A binder for this site has to cover exposed aromatic and aliphatic side chains while accommodating the charged residues around them. Burying nonpolar surface is generally favorable, but a charge that loses water without gaining a partner carries a cost. The target was a response regulatory domain-containing protein from Verrucomicrobiota, and the binder was a helical minibinder of 88 residues. All structures and outcomes below were predicted computationally, and none was tested by experiment.

Target sequence: MNVISDQEFHHRIDLFEPGDTTALICVDVPEVQRLVVENLTELGCKIHTGLFTEDILLKLQTHAYDIVVIAEHFGGGDLQNNPILASTLEILPDQRRNQIIALVGCSVHTDSDMEAWQHSVNLVVNLADVPNIKHVLRRAMVRNRSFYTPYTEALRDAQRI

Starting binder sequence: GKEREKLKRKVFKKMQRLLKILGKLLKELVKAGDDPKAVKKIKKQKGKFRKQFRKLIKENSDADDLDFVYPPKFMQFIQDVFDIIENR

In the starting model, binder helices 1, 3 and 4 faced a mostly helical surface that included target Trp117, Phe147 and Tyr151, with Arg96, Arg97 and Asp157 among its charged residues. Each step was made on, and compared with, the parent sequence, meaning the best design up to that point. Substitutions always refer to the binder.

## Step 1: F77P

F77P caused a large decrease in predicted affinity. Phe77, in binder helix 4, had rested against target Phe147, Tyr148 and Tyr151, and the proline variant could not be placed reliably on the target. Proline lacks both the aromatic ring and the backbone NH that a helix uses for hydrogen bonding, so packing and helix shape probably suffered together. The starting design remained the parent.

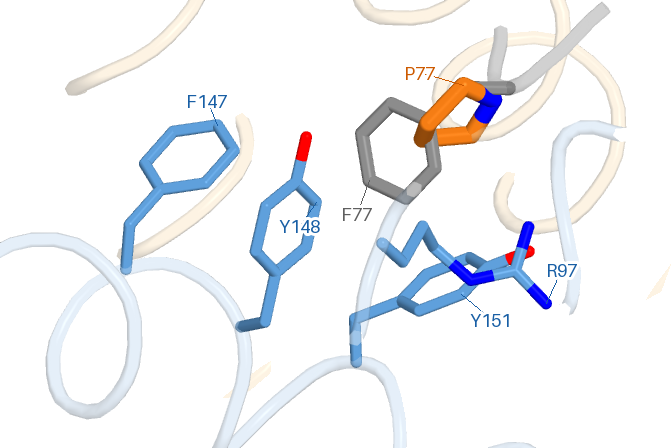
F77P beside target Arg97, Phe147, Tyr148 and Tyr151, with the old side chain in gray, the new one in orange and target residues in blue. Throughout, dashed lines are the polar contacts of just the one model drawn; the text follows the consensus of the predictions, so the two can differ.

## Step 2: K73E

With K73E, the modelled interaction became stronger. Lys73 in binder helix 4 had touched target Arg96 and Ser120, bringing its positive charge close to that of the arginine. Glu73 formed a salt bridge with Arg96 instead. Turning repulsion into attraction was the likely benefit, even though binder Phe68 lost its contact with target Met114 and its backbone hydrogen bond to Trp117 in this model. K73E was carried forward.

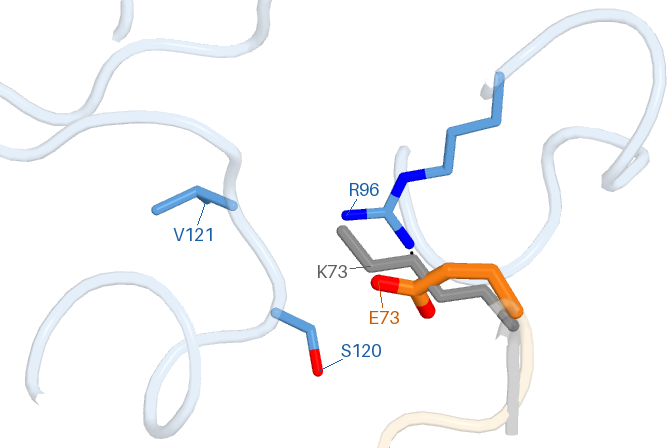
K73E with target Arg96, Ser120 and Val121.

## Step 3: L26M

Predicted binding was greatly reduced by L26M. From binder helix 1, Leu26 had fitted against target Pro150, Tyr151 and Ala154, whereas methionine reached only the proline and tyrosine. Both side chains are hydrophobic, but branched leucine may have filled this patch better than a longer, more flexible chain. Leu26 was retained.

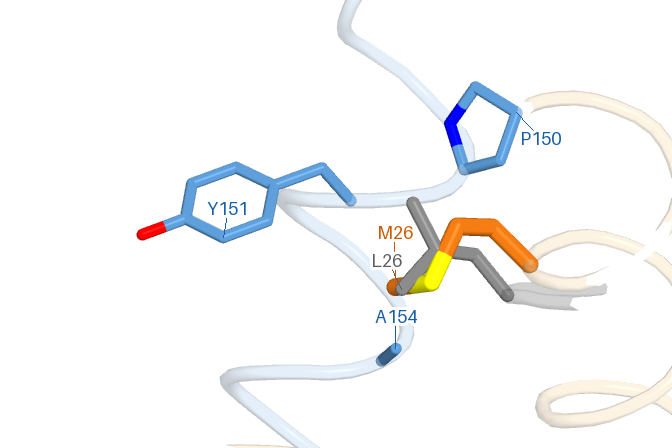
L26M with target Pro150, Tyr151 and Ala154.

## Step 4: E5L/F12L/Y70I/P71F

The combination E5L/F12L/Y70I/P71F made the modelled interaction much weaker. In binder helix 1, Glu5 had only grazed target Met114 and Gln118, while Phe12 had lain against Asp113, Met114 and Trp117. In the loop before binder helix 4, Pro71 had contacted target Trp117 and Tyr70 had brushed it. The variant gave no dependable binding geometry and was dropped. Disturbing the side chains around the tryptophan was a plausible cause, but no single substitution could be blamed.

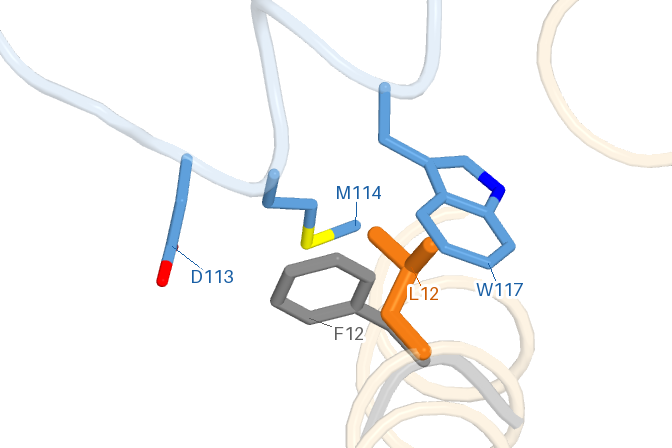
F12L with target Asp113, Met114 and Trp117, the variant overlaid on the earlier design's pose.

## Step 5: K27F

Predicted affinity decreased with K27F. Lys27 in binder helix 1 had leaned on target Pro150, and phenylalanine made no consistent contact with the target. The flexible hydrocarbon stem of lysine can lie along a proline while its charged tip stays in water, an arrangement that a rigid ring probably could not match. The parent kept its lysine.

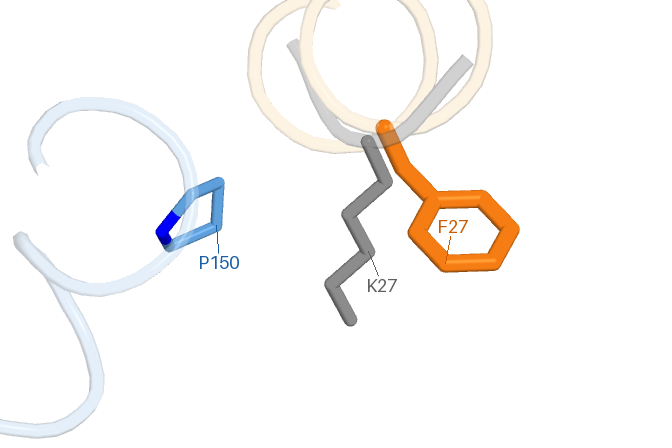
K27F beside target Pro150.

## Step 6: K8I/Q16A/D67K/P71N

K8I/Q16A/D67K/P71N improved predicted binding. In binder helix 1, Lys8 had skimmed target Met114 and Gln118, and Ile8 skimmed only Met114. Gln16 had hydrogen bonded to target Asp113, whereas Ala16 just brushed Trp117. Position 67 in binder helix 3 had no persistent target contact as either aspartate or lysine. In the loop, the packing of Pro71 on target Trp117 gave way to light contacts from Asn71 to Trp117 and Ser120.

Elsewhere, binder Asp80 was no longer close to the like charge of target Asp94, which may have helped. The contacts at the substituted positions did not explain the gain, and it could not be assigned to any one of them. All four entered the parent sequence.

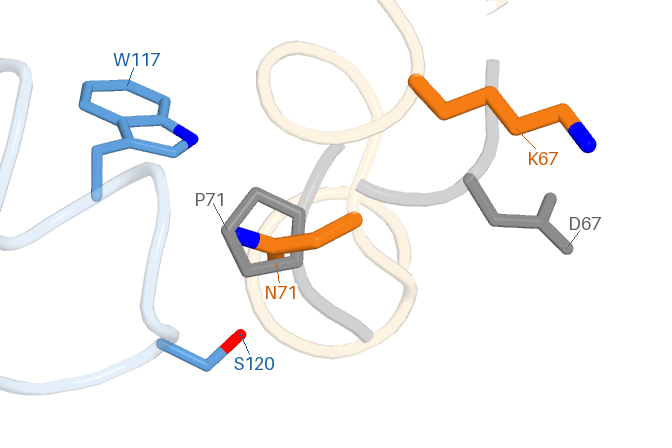
P71N and D67K with target Trp117 and Ser120.

## Step 7: A16G

After A16G, predicted affinity fell sharply. Ala16 had made only marginal contact with target Trp117, yet the glycine variant had no reliable bound position. Glycine favors helices far less than alanine or the original glutamine, so a less stable binder helix 1 seemed a likelier explanation than the lost contact. Alanine stayed.

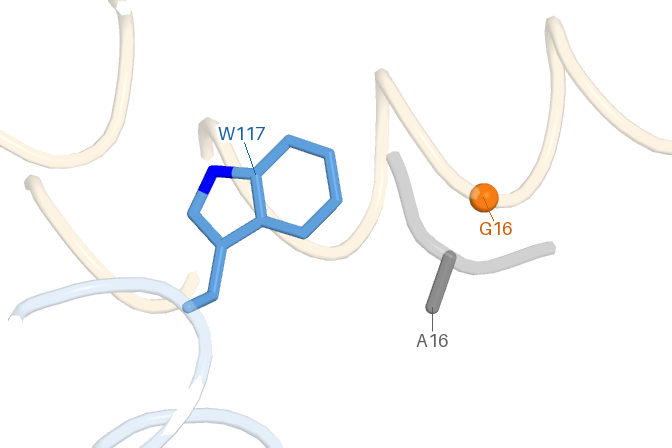
A16G beside target Trp117.

## Step 8: F68M

The modelled interaction was far weaker with F68M. Phe68 in binder helix 3 had packed against target Trp117 and Gln118 and, in some models, Met114. With methionine, the complex could not be modelled with confidence. The broad, flat ring probably supported the tryptophan in a way that a flexible chain could not, and the substitution was discarded.

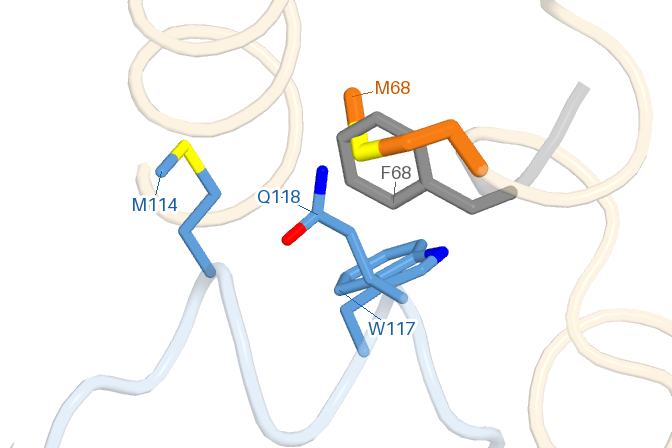
F68M with target Met114, Trp117 and Gln118.

## Step 9: L29I

L29I reduced predicted binding. Leu29 in binder helix 1 had no regular contact with the target. Isoleucine lightly touched target Ala154, and binder Ile84 gained packing on the same residue, so lost contacts did not account for the result. Isoleucine branches next to the backbone and may have suited the helix or the binder's own packing less well. The parent was left as it was.

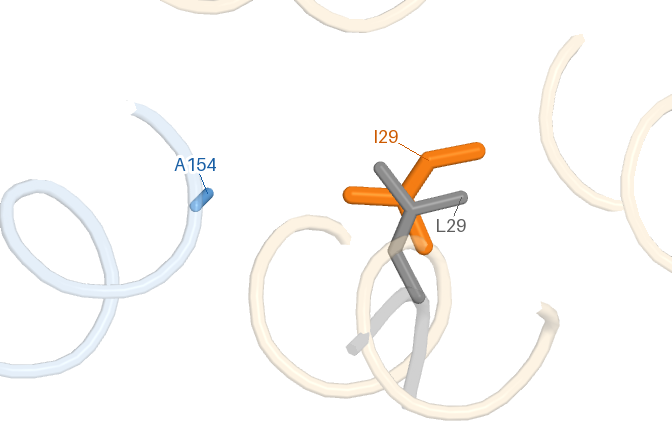
L29I beside target Ala154.

## Step 10: F77Y

Predicted affinity increased with F77Y. In the parent, Phe77 of binder helix 4 had contacted target Arg97, Phe147, Tyr148 and Tyr151, and tyrosine kept the same neighbors. It preserved the ring that proline had removed and added a hydroxyl, which may suit an aromatic patch bordered by arginine. No new hydrogen bond was identified, so the contacts alone left the gain unexplained. F77Y joined the parent sequence.

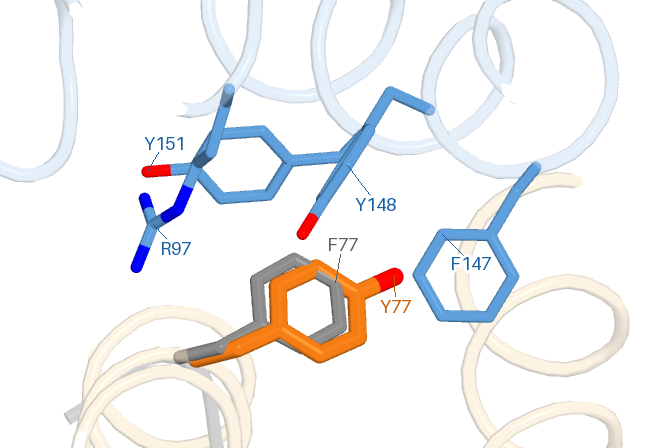
F77Y with target Arg97, Phe147, Tyr148 and Tyr151.

## Step 11: M15V/K27F/F68T/E73W

M15V/K27F/F68T/E73W led to a much weaker modelled interaction. In binder helix 1, Val15 kept the contact that methionine had made with target Trp117, but Phe27 hardly reached Pro150. Thr68 only grazed target Trp117 and Gln118, where phenylalanine had packed, and Trp73 lay against Arg96 without the salt bridge. Binder Phe74 also lost target Phe147.

New contacts elsewhere, including a hydrogen bond from binder Asn71 to target Ser120, evidently did not compensate. K27F had already been unfavorable alone, but the share of each substitution here was unknown. None was kept.

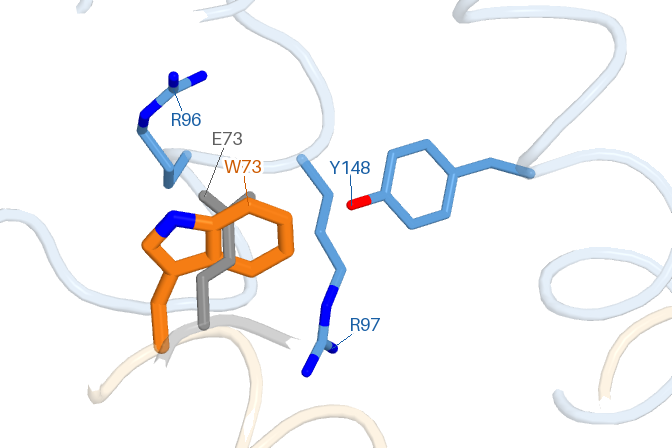
E73W with target Arg96, Arg97 and Tyr148.

## Step 12: G23R

G23R brought a decrease in predicted affinity. Gly23 in binder helix 1 had scarcely touched target Pro150, whereas arginine packed on it and hydrogen bonded to the backbone of Ser146. Some other contacts appeared too, but binder Phe68 lost target Met114, binder Phe74 lost target Phe147, and the salt bridge from binder Arg88 to target Asp157 broke. The bulky side chain may have shifted the binder, trading established contacts for less useful ones. Glycine was retained.

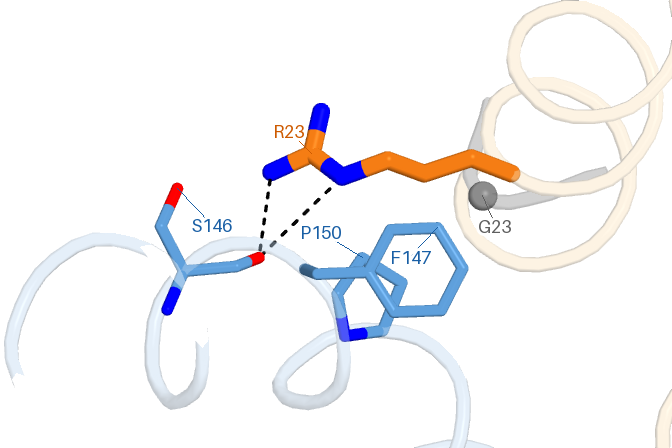
G23R with target Ser146, Phe147 and Pro150.

## Step 13: K27R

Predicted binding was essentially unchanged by K27R. Arginine rested on target Pro150 from binder helix 1 just as lysine had. Both offer a flexible stem and a positive tip, which probably explained why this exchange was tolerated when phenylalanine was not. With no clear gain, Lys27 remained.

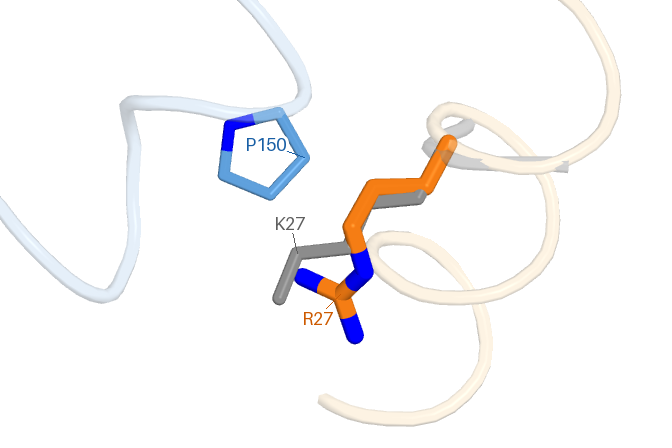
K27R beside target Pro150.

## Step 14: R9F/F12D/E73S/Q76Y

With R9F/F12D/E73S/Q76Y, predicted affinity decreased steeply. Arg9 in binder helix 1 had been at the fringe of target Met114, and Gln76 in binder helix 4 at the fringe of target Pro93 and Arg97. F12D put a negative charge where a ring had covered target Asp113, Met114 and Trp117, and E73S removed the charge that paired with Arg96. Either could have been costly, but the variant had no trustworthy pose and the effects could not be separated. It was set aside.

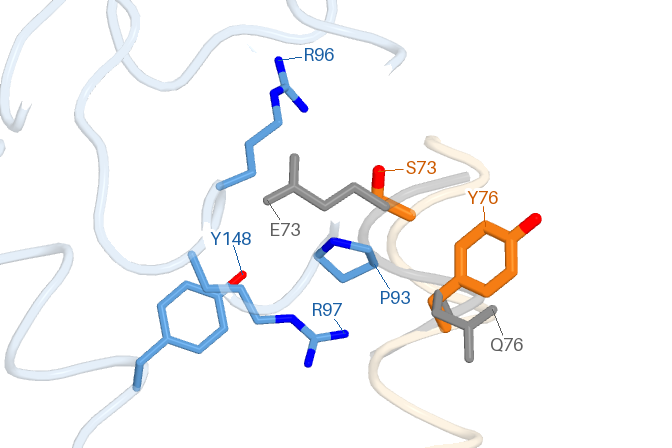
E73S and Q76Y with target Pro93, Arg96, Arg97 and Tyr148, the variant overlaid on the earlier design's pose.

## Step 15: R54K/F68M/E73M/Y77F

R54K/F68M/E73M/Y77F greatly reduced predicted binding. Position 54 in binder helix 2 had no steady role at the interface before or after. Met68 barely reached target Trp117 and Gln118, Met73 touched Arg96 without pairing with its charge, and Phe77 kept the aromatic neighbors but lost Arg97. Binder Ile8 and Gln76 gained packing on target Gln118 and Pro93, respectively. The outcome agreed with the earlier single substitutions at positions 68, 73 and 77, and the parent stood.

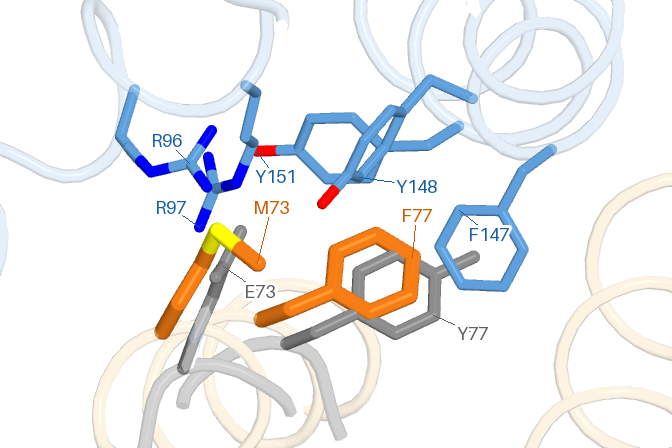
Y77F and E73M with target Arg96, Arg97, Phe147, Tyr148 and Tyr151.

## Step 16: F68I/V69I/N71S/Y77F

The modelled interaction weakened greatly with F68I/V69I/N71S/Y77F. Val69 in binder helix 3 and Asn71 in the following loop had only brushed the target around Trp117. F68I removed the ring that had packed on that tryptophan, and Y77F reversed an earlier gain. No convincing complex emerged, and the variant was not adopted. Loss of Phe68 was a reasonable suspect given step 8, although isoleucine was never tried there alone.

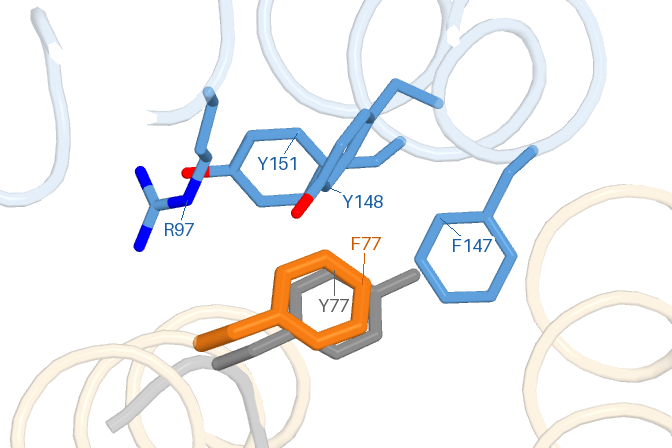
Y77F with target Arg97, Phe147, Tyr148 and Tyr151.

## The final design

The best design was the one from step 10, carrying K8I/Q16A/D67K/P71N/K73E/F77Y. Its predicted affinity was far higher than that of the starting design, and its interface was modelled with confidence.

Final binder sequence: GKEREKLIRKVFKKMARLLKILGKLLKELVKAGDDPKAVKKIKKQKGKFRKQFRKLIKENSDADDLKFVYNPEFMQYIQDVFDIIENR

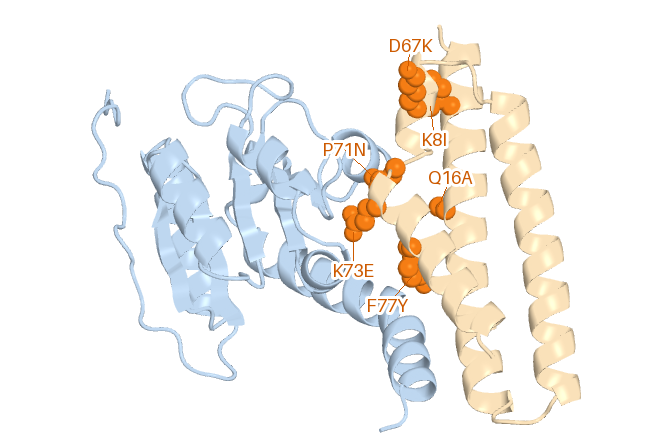
The whole final complex, with the target in pale blue, the binder in pale orange and side chains that differ from the start as orange spheres.

## What the target wants from a binder

The predictions favored hydrophobic cover for target Trp117, supplied by binder Phe12, Met15, Leu19, Phe68 and Phe74. The case for an aromatic ring was clearest at position 68, since Phe12 was replaced only in combinations. Against target Phe147, Tyr148 and Tyr151, they favored a ring at binder position 77, with tyrosine ahead of phenylalanine. Leucine was preferred to methionine at binder position 26, and binder Val30, Val81 and Ile84 extended the nonpolar contact across target Tyr151, Ala154 and Leu155.

Around these patches, the models favored complementary charge, most clearly binder Glu73 opposite target Arg96. Binder Asp80 and Arg88 also paired with target Arg97 and Asp157, though neither was varied. Lysine and arginine served about equally at binder position 27, beside target Pro150.

The predictions argued against a positive charge facing target Arg96 and, in the binder, against proline at 77, glycine at 16, arginine at 23, phenylalanine at 27 and isoleucine at 29. Added contacts did not ensure stronger predicted binding, and the favored designs kept the aromatic packing intact while matching the charges at its edge.